Client: My target is a bacterial four helix bundle protein: MPFDFEDFPVYKDAIKFIQEVDSFLESVTQKGNVRIIDQLQRASTSIALNIAEGAGRFHKSDKKNFYVMARGSVYECVACLQIFVAKKLISAEKYEIFYRALNNLAKQLSAMIR

My starting design is a 73-residue minibinder: GKKLEKELEKLSTDEMIDLFLDAIEVMAKKPYLDAKVLKAFKEFQKSAGAAFKADKKTQAKELSEFIDFVESL

Co-folded model of the target and the binder:
Amino acid sequence: MPFDFEDFPVYKDAIKFIQEVDSFLESVTQKGNVRIIDQLQRASTSIALNIAEGAGRFHKSDKKNFYVMARGSVYECVACLQIFVAKKLISAEKYEIFYRALNNLAKQLSAMIR
Amino acid sequence: GKKLEKELEKLSTDEMIDLFLDAIEVMAKKPYLDAKVLKAFKEFQKSAGAAFKADKKTQAKELSEFIDFVESL
Repeated sequence: MPFDFEDFPVYKDAIKFIQEVDSFLESVTQKGNVRIIDQLQRASTSIALNIAEGAGRFHKSDKKNFYVMARGSVYECVACLQIFVAKKLISAEKYEIFYRALNNLAKQLSAMIR
Repeated sequence: GKKLEKELEKLSTDEMIDLFLDAIEVMAKKPYLDAKVLKAFKEFQKSAGAAFKADKKTQAKELSEFIDFVESL
């Protein structure tokens, strides 16, 4: 029997985002960028992990705290990607694709927090 | 404030980016329940992020304001 969170639309979207970020990062020069690459990868992974952790909590207030942390990780991803833009490591078009995906994740998480 | 801004001007752009990323990580762990706080955070984050395309004085000014904002949350 699968875990309940495996079927959450927000969890599936978070996993897809992680895969797309990982694919994009394969094209990014490592030298001089290790810190920002690592932070984006950790932040993107944290979105999914916090959703899964929240799903496993008994108390609604505990669940919401983890969904808040997942949403915090969404904003962290946006900030990292803005640095990628500033360093000219990402095209405007690719940034907009990621931004829309992150905004959609934030909206779903905000609905779960309310 | 201006004391933090003056100290930040002594840093390289890469060092200021590291501090920006540290502040973002701190913010990511704070509980946010209010849409106004989230909107304000997004505006500060966008302004500070854009400053890294500008001169060092502008970078330090925007970063100091962003750090002060995160500390006020």

How does it sit on the target?

Consultant: Every structure and binding effect here is computed, not measured. The binder lays its second and third helices against the target's helices. On helix 2, Ile17 and Phe20 meet target Ile83, Leu21 rests against target Arg35, Ile36 and Gln39, and Ile24 and Ala28 cover target Gly72, Glu76 and Ala79. Binder Asp18 and Asp22 form salt bridges with target Arg35, as Glu25 does with target Arg42. On helix 3, Leu38, Phe41 and Lys42 gather around target Tyr75, while Phe52 leans on target Ile83.

Client: Explain briefly how F20L changes binding.

Consultant: It erodes predicted binding. Binder Phe20 covers target Ala79 and Ile83, and with leucine no reliable pose emerges. The smaller side chain probably fills this hydrophobic patch less well.

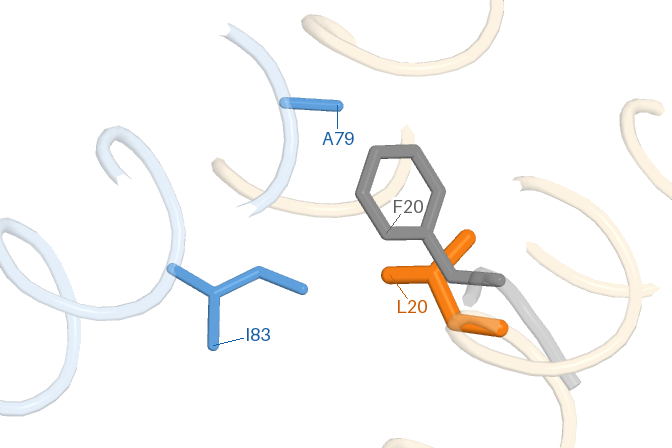
F20L beside target Ala79 and Ile83, with the old side chain gray, the new one orange and target residues blue. Dashes in these pictures mark polar contacts in a single prediction; the text goes by what most predictions agree on, which may be fewer bonds.

Client: After K53G, does the binder attach better?

Consultant: No, it is predicted to attach about as before, so the baseline stays. Binder Lys53, on helix 3, only grazes target Val85 and Ala86, so there seems little to lose. Glycine makes no lasting contact, though binder Asp18 gains packing against target Arg35.

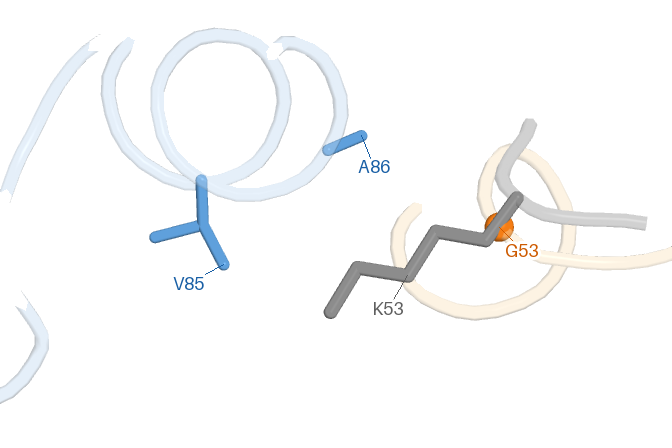
K53G with target Val85 and Ala86.

Client: Does the P31R variant gain or lose affinity?

Consultant: It loses predicted affinity. Binder Pro31, in the loop between the contacting helices, just brushes target Val68, and the arginine variant has no dependable placement. That light contact explains little, but proline's rigidity may help shape the loop.

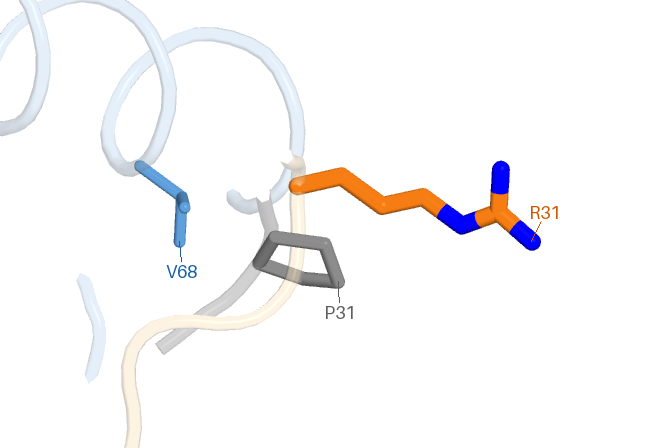
P31R with target Val68.

Client: Is Q45Y better, worse or a tie?

Consultant: Worse, by prediction. Binder Gln45, on helix 3, lightly touches target Tyr75, Val78, Ala79 and Gln82. Tyrosine leaves the pose uncertain, perhaps because its rigid ring needs more room than these neighbors allow.

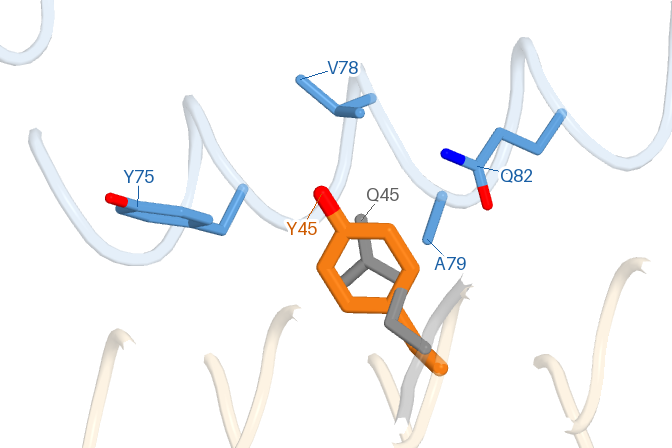
Q45Y with target Tyr75, Val78, Ala79 and Gln82.

Client: If K46T were made, would binding suffer?

Consultant: Yes, it is expected to suffer. Binder Lys46 only skims target Gln82, yet the threonine candidate cannot be placed with confidence. The contacts don't explain this, although threonine, which branches near the backbone, may unsettle helix 3.

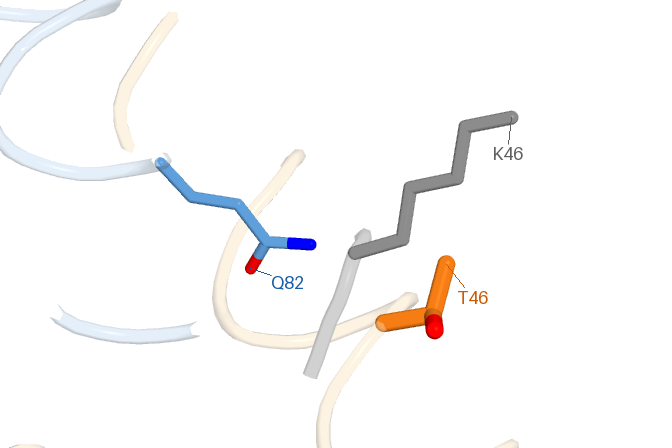
K46T with target Gln82.

Client: How does binding shift, if at all, with A28Q?

Consultant: Computed binding shifts downward. Binder Ala28 nestles against target Gly72 and Glu76, while glutamine yields no convincing pose. Glycine lets another helix approach closely, and a longer side chain probably holds the two apart.

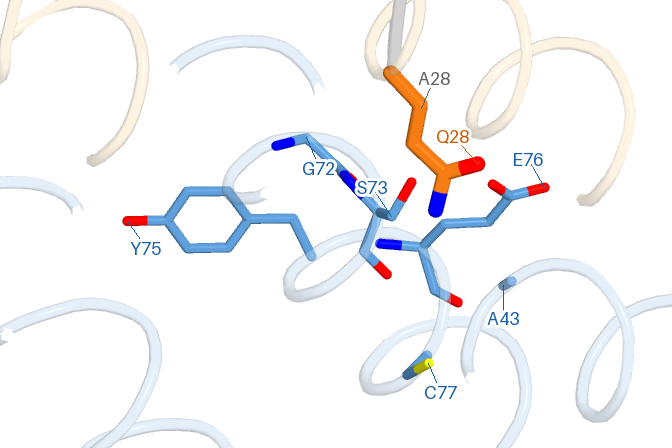
A28Q laid onto the earlier design's pose, near target Gly72, Ser73, Tyr75 and Glu76.

Client: What does F52V do to binding?

Consultant: It sharply erodes predicted binding. Binder Phe52 presses on target Ile83, and with valine the arrangement becomes unclear. Valine is also hydrophobic, but is likely too short to span the gap.

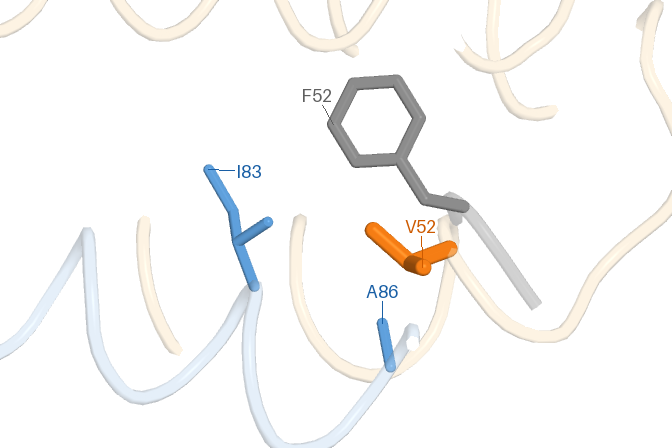
F52V with target Ile83 and Ala86.

Client: Could you say whether the binder attaches better after I24V?

Consultant: Yes, it is predicted to attach better, and this candidate becomes the baseline. Binder Val24 keeps isoleucine's contacts with target Glu76 and Ala79, and binder Leu21 now reaches target Cys80. Trimming one carbon may let helix 2 settle more snugly.

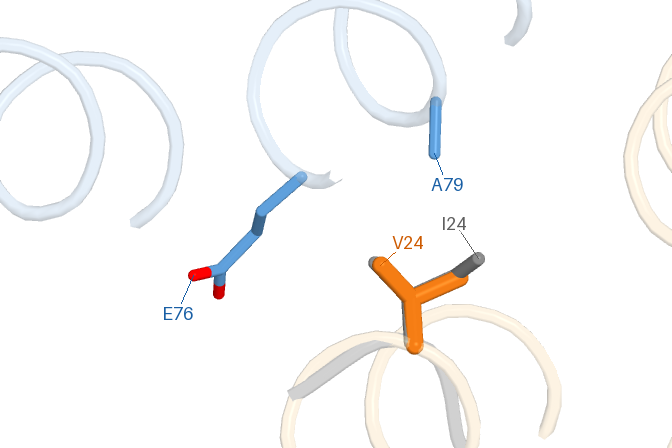
I24V with target Glu76 and Ala79.

Client: Tell me whether V24K gains or loses affinity.

Consultant: It loses a great deal of predicted affinity. Binder Val24 fits against target Glu76 and Ala79, whereas lysine gives no trustworthy pose. Lysine could in principle pair with the glutamate, but burying a long, charged chain here probably costs too much.

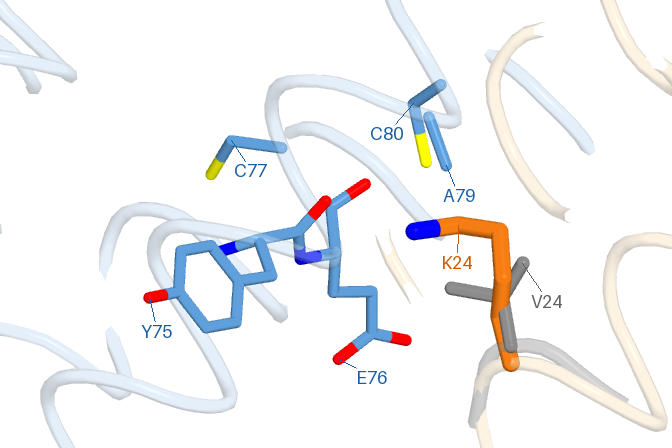
V24K laid onto the earlier design's pose, near target Glu76, Ala79 and Cys80.

Client: Would you tag A28Y as better, worse or a tie?

Consultant: Far worse, as modelled. The close fit of binder Ala28 against target Gly72 and Glu76 gives way to an unresolved pose. Together with the glutamine result, this suggests a penalty that grows with bulk.

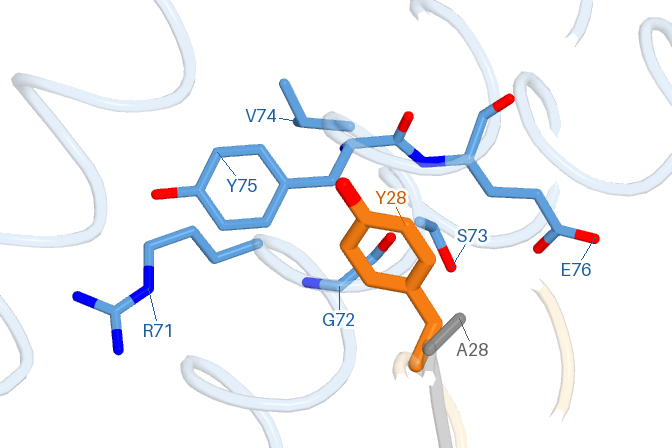
A28Y laid onto the earlier design's pose, near target Arg71, Gly72, Tyr75 and Glu76.

Client: Would binding suffer with K53S?

Consultant: No, predicted binding actually improves, and K53S joins I24V in the baseline. Before this substitution, binder Lys53 has come to rest against target Ala86; serine hardly touches it. The contacts don't explain the gain. Since glycine only tied, on an earlier baseline, serine may offer smallness with less cost to the helix.

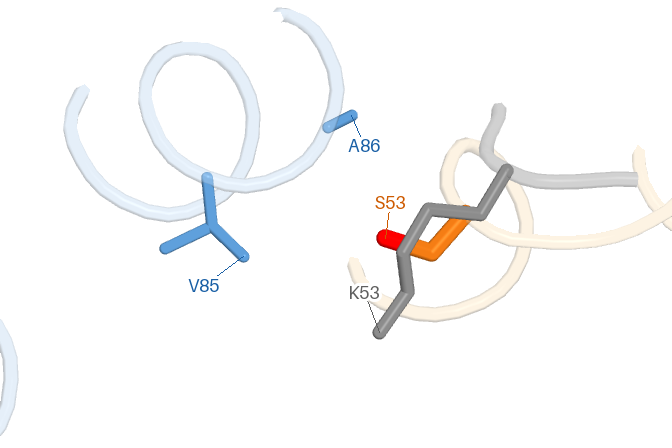
K53S with target Val85 and Ala86.

Client: Which way, if any, does binding shift with L21N?

Consultant: It shifts steeply downward in the prediction. Binder Leu21 lies against target Arg35 and Gln39, with a backbone hydrogen bond to the latter. Asparagine produces no settled pose, probably because its short, polar side chain cannot replace leucine's packing along their carbon stems.

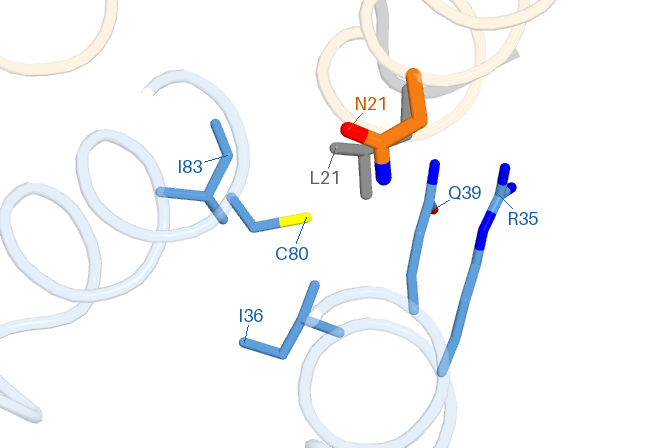
L21N laid onto the earlier design's pose, near target Arg35, Ile36 and Gln39.

Client: How does L21R change binding?

Consultant: It severely erodes computed binding. Binder Leu21's fit against target Arg35 and Gln39 again has no credible replacement. Arginine brings positive charge near target Arg35, and both substitutions point to a need for a hydrophobic residue here.

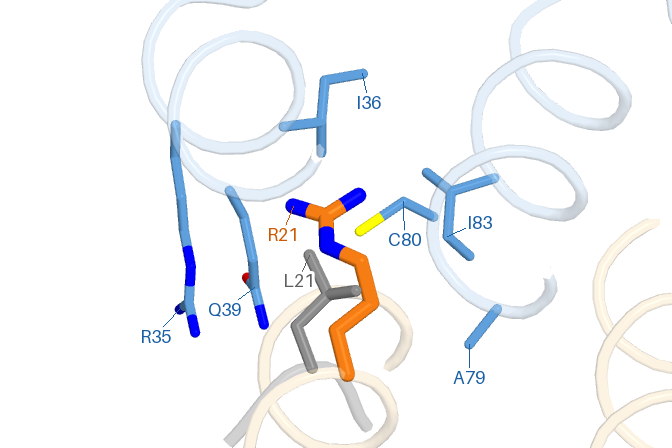
L21R laid onto the earlier design's pose, near target Arg35, Ile36, Gln39 and Ile83.

Client: Does the binder attach better after Q45V?

Consultant: No, it is expected to attach less well. In the baseline, binder Gln45 hydrogen-bonds to the backbone of target Tyr75 and contacts target Ala79. Valine keeps only the latter contact, though binder Leu33 and Leu38 pick up target Arg71. The lost bond may go uncompensated, and valine's branching may suit the helix poorly.

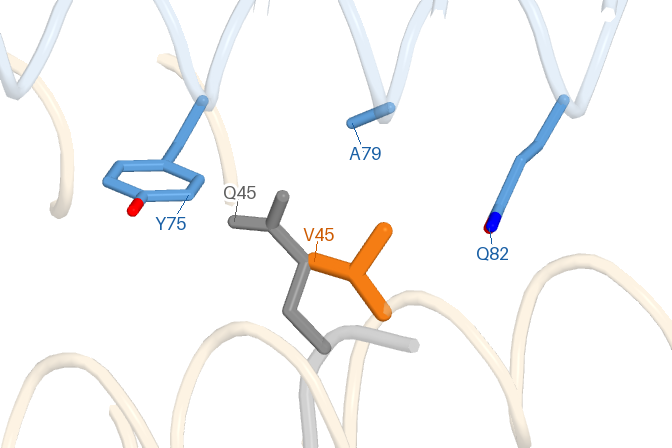
Q45V with target Tyr75, Ala79 and Gln82.

Client: Is affinity gained or lost with A50F?

Consultant: Predicted affinity is lost. Binder Ala50, on helix 3, scarcely reaches target Gln82. Phenylalanine spreads over target Gln82, Val85 and Tyr95, and binder Asp18 adds packing with target Arg35. These contacts don't account for the loss; touching more of the target is no guarantee of improvement.

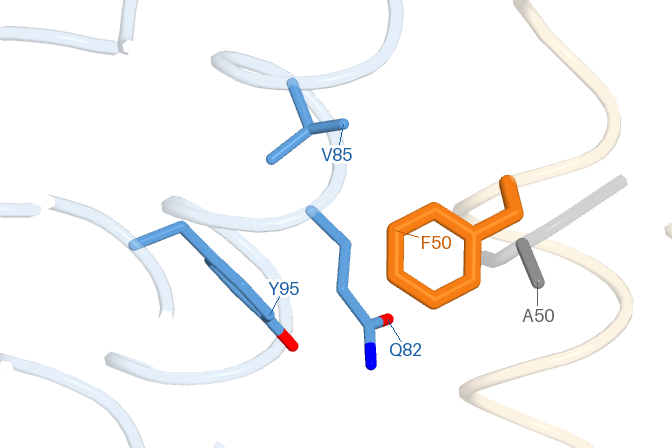
A50F with target Gln82, Val85 and Tyr95.

Client: Tag L38D as better, worse or a tie.

Consultant: Better, by prediction, so it enters the baseline. Binder Leu38 simply rests on target Tyr75. Aspartate keeps that contact, hydrogen-bonds to the tyrosine and forms a salt bridge with target Arg71, while binder Pro31 gains contact with target Asn65. The carboxylate probably helps by satisfying polar partners that leucine cannot.

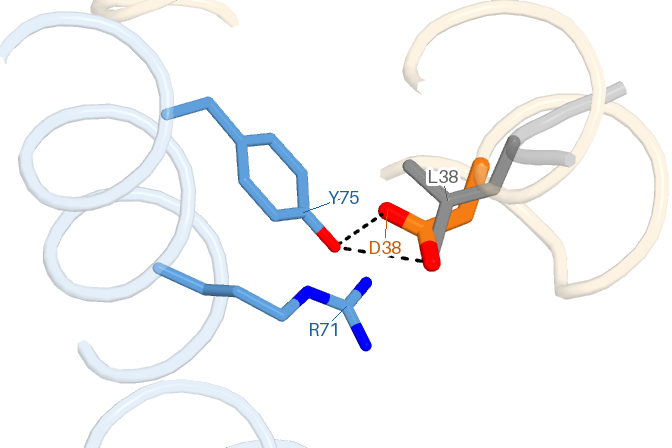
L38D with target Arg71 and Tyr75.

Client: If Q45A were made, would binding suffer?

Consultant: No, it is predicted to improve, and Q45A is carried forward. Binder Ala45 gives up glutamine's hydrogen bond to target Tyr75 but sits against target Tyr75, Val78 and Ala79. Binder Phe41 and Lys46 now reach target Gly72 and Tyr99 respectively, and binder Lys42 hydrogen-bonds to target Asn103. Small, helix-friendly alanine seems to allow a closer fit than tyrosine or valine.

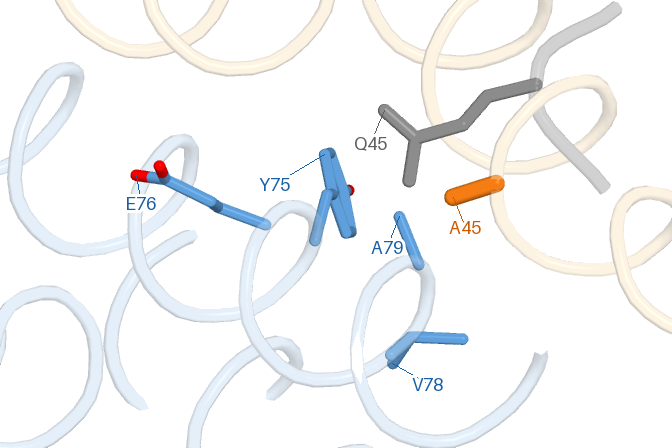
Q45A with target Tyr75, Glu76, Val78 and Ala79.

Client: How does binding shift, if at all, with K30L?

Consultant: Modelled binding doesn't shift appreciably, so the baseline keeps lysine. Binder Lys30, in the loop, grazes target Val68, and leucine grazes both it and target Met69. Binder Pro31 and Leu33 gain packing on that same patch, apparently to little effect.

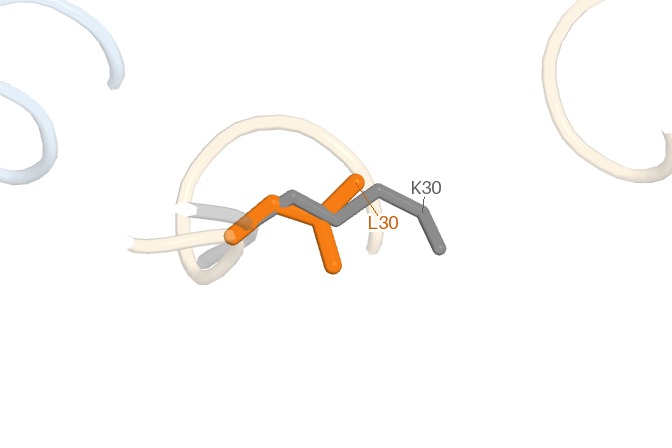
K30L, with no target residue close enough to be drawn.

Client: Explain briefly what F52A does to binding.

Consultant: It greatly erodes predicted binding. Binder Phe52 covers target Ile83, while alanine has no stable hold on the target. Binder Asp18 gains a backbone hydrogen bond to target Arg35, but binder Tyr32, Lys42 and Ala45 lose contacts with target Val68, Asn103 and Tyr75 respectively. Taken with F52V, this suggests the large ring steadies the wider interface.

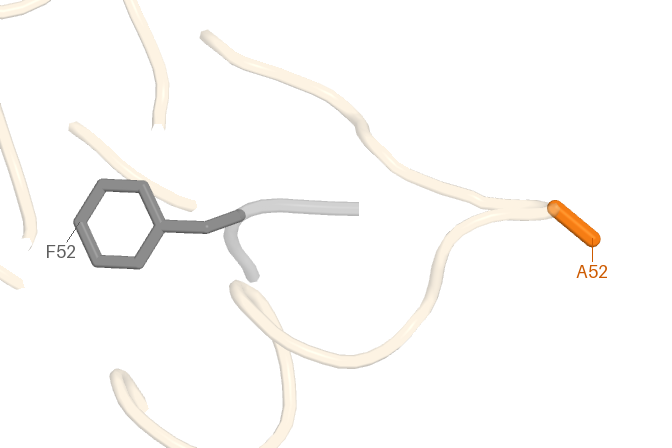
F52A with the old binder laid onto the new pose and no target residue close enough to be drawn.

Client: Which candidate is best overall?

Consultant: The one combining I24V, L38D, Q45A and K53S. It is predicted to bind far better than the start, with a confidently modelled interface.

Its sequence is: GKKLEKELEKLSTDEMIDLFLDAVEVMAKKPYLDAKVDKAFKEFAKSAGAAFSADKKTQAKELSEFIDFVESL

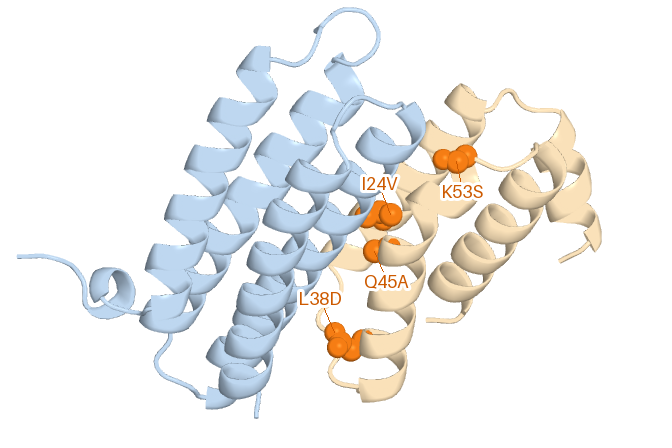
The whole final complex, with the target pale blue, the binder pale orange and side chains that differ from the start as orange spheres.

Client: What does this target want from a binder?

Consultant: The predictions favor large hydrophobic anchors: binder Phe20 and Phe52 on target Ile83, and binder Leu21 against target Arg35, Ile36 and Gln39. Where the helices meet around target Gly72, Tyr75 and Ala79, they favor small side chains, namely binder Val24, Ala28 and Ala45. Serine is also preferred at binder position 53, for less obvious reasons.

They favor charge where it has a partner, as binder Asp38 has in target Arg71. Binder Asp18, Asp22 and Glu25 likewise pair with target Arg35 and Arg42, and binder Phe41 and Lys42 flank target Tyr75, though no candidate tests these positions directly.

On the binder, the predictions argue against shrinking the aromatic anchors, putting polar or charged residues at 21, placing lysine at 24, or adding bulk at 28, 45 or 50. They also favor keeping Pro31 and Lys46, a reminder that a residue with only light contact is not always free to change.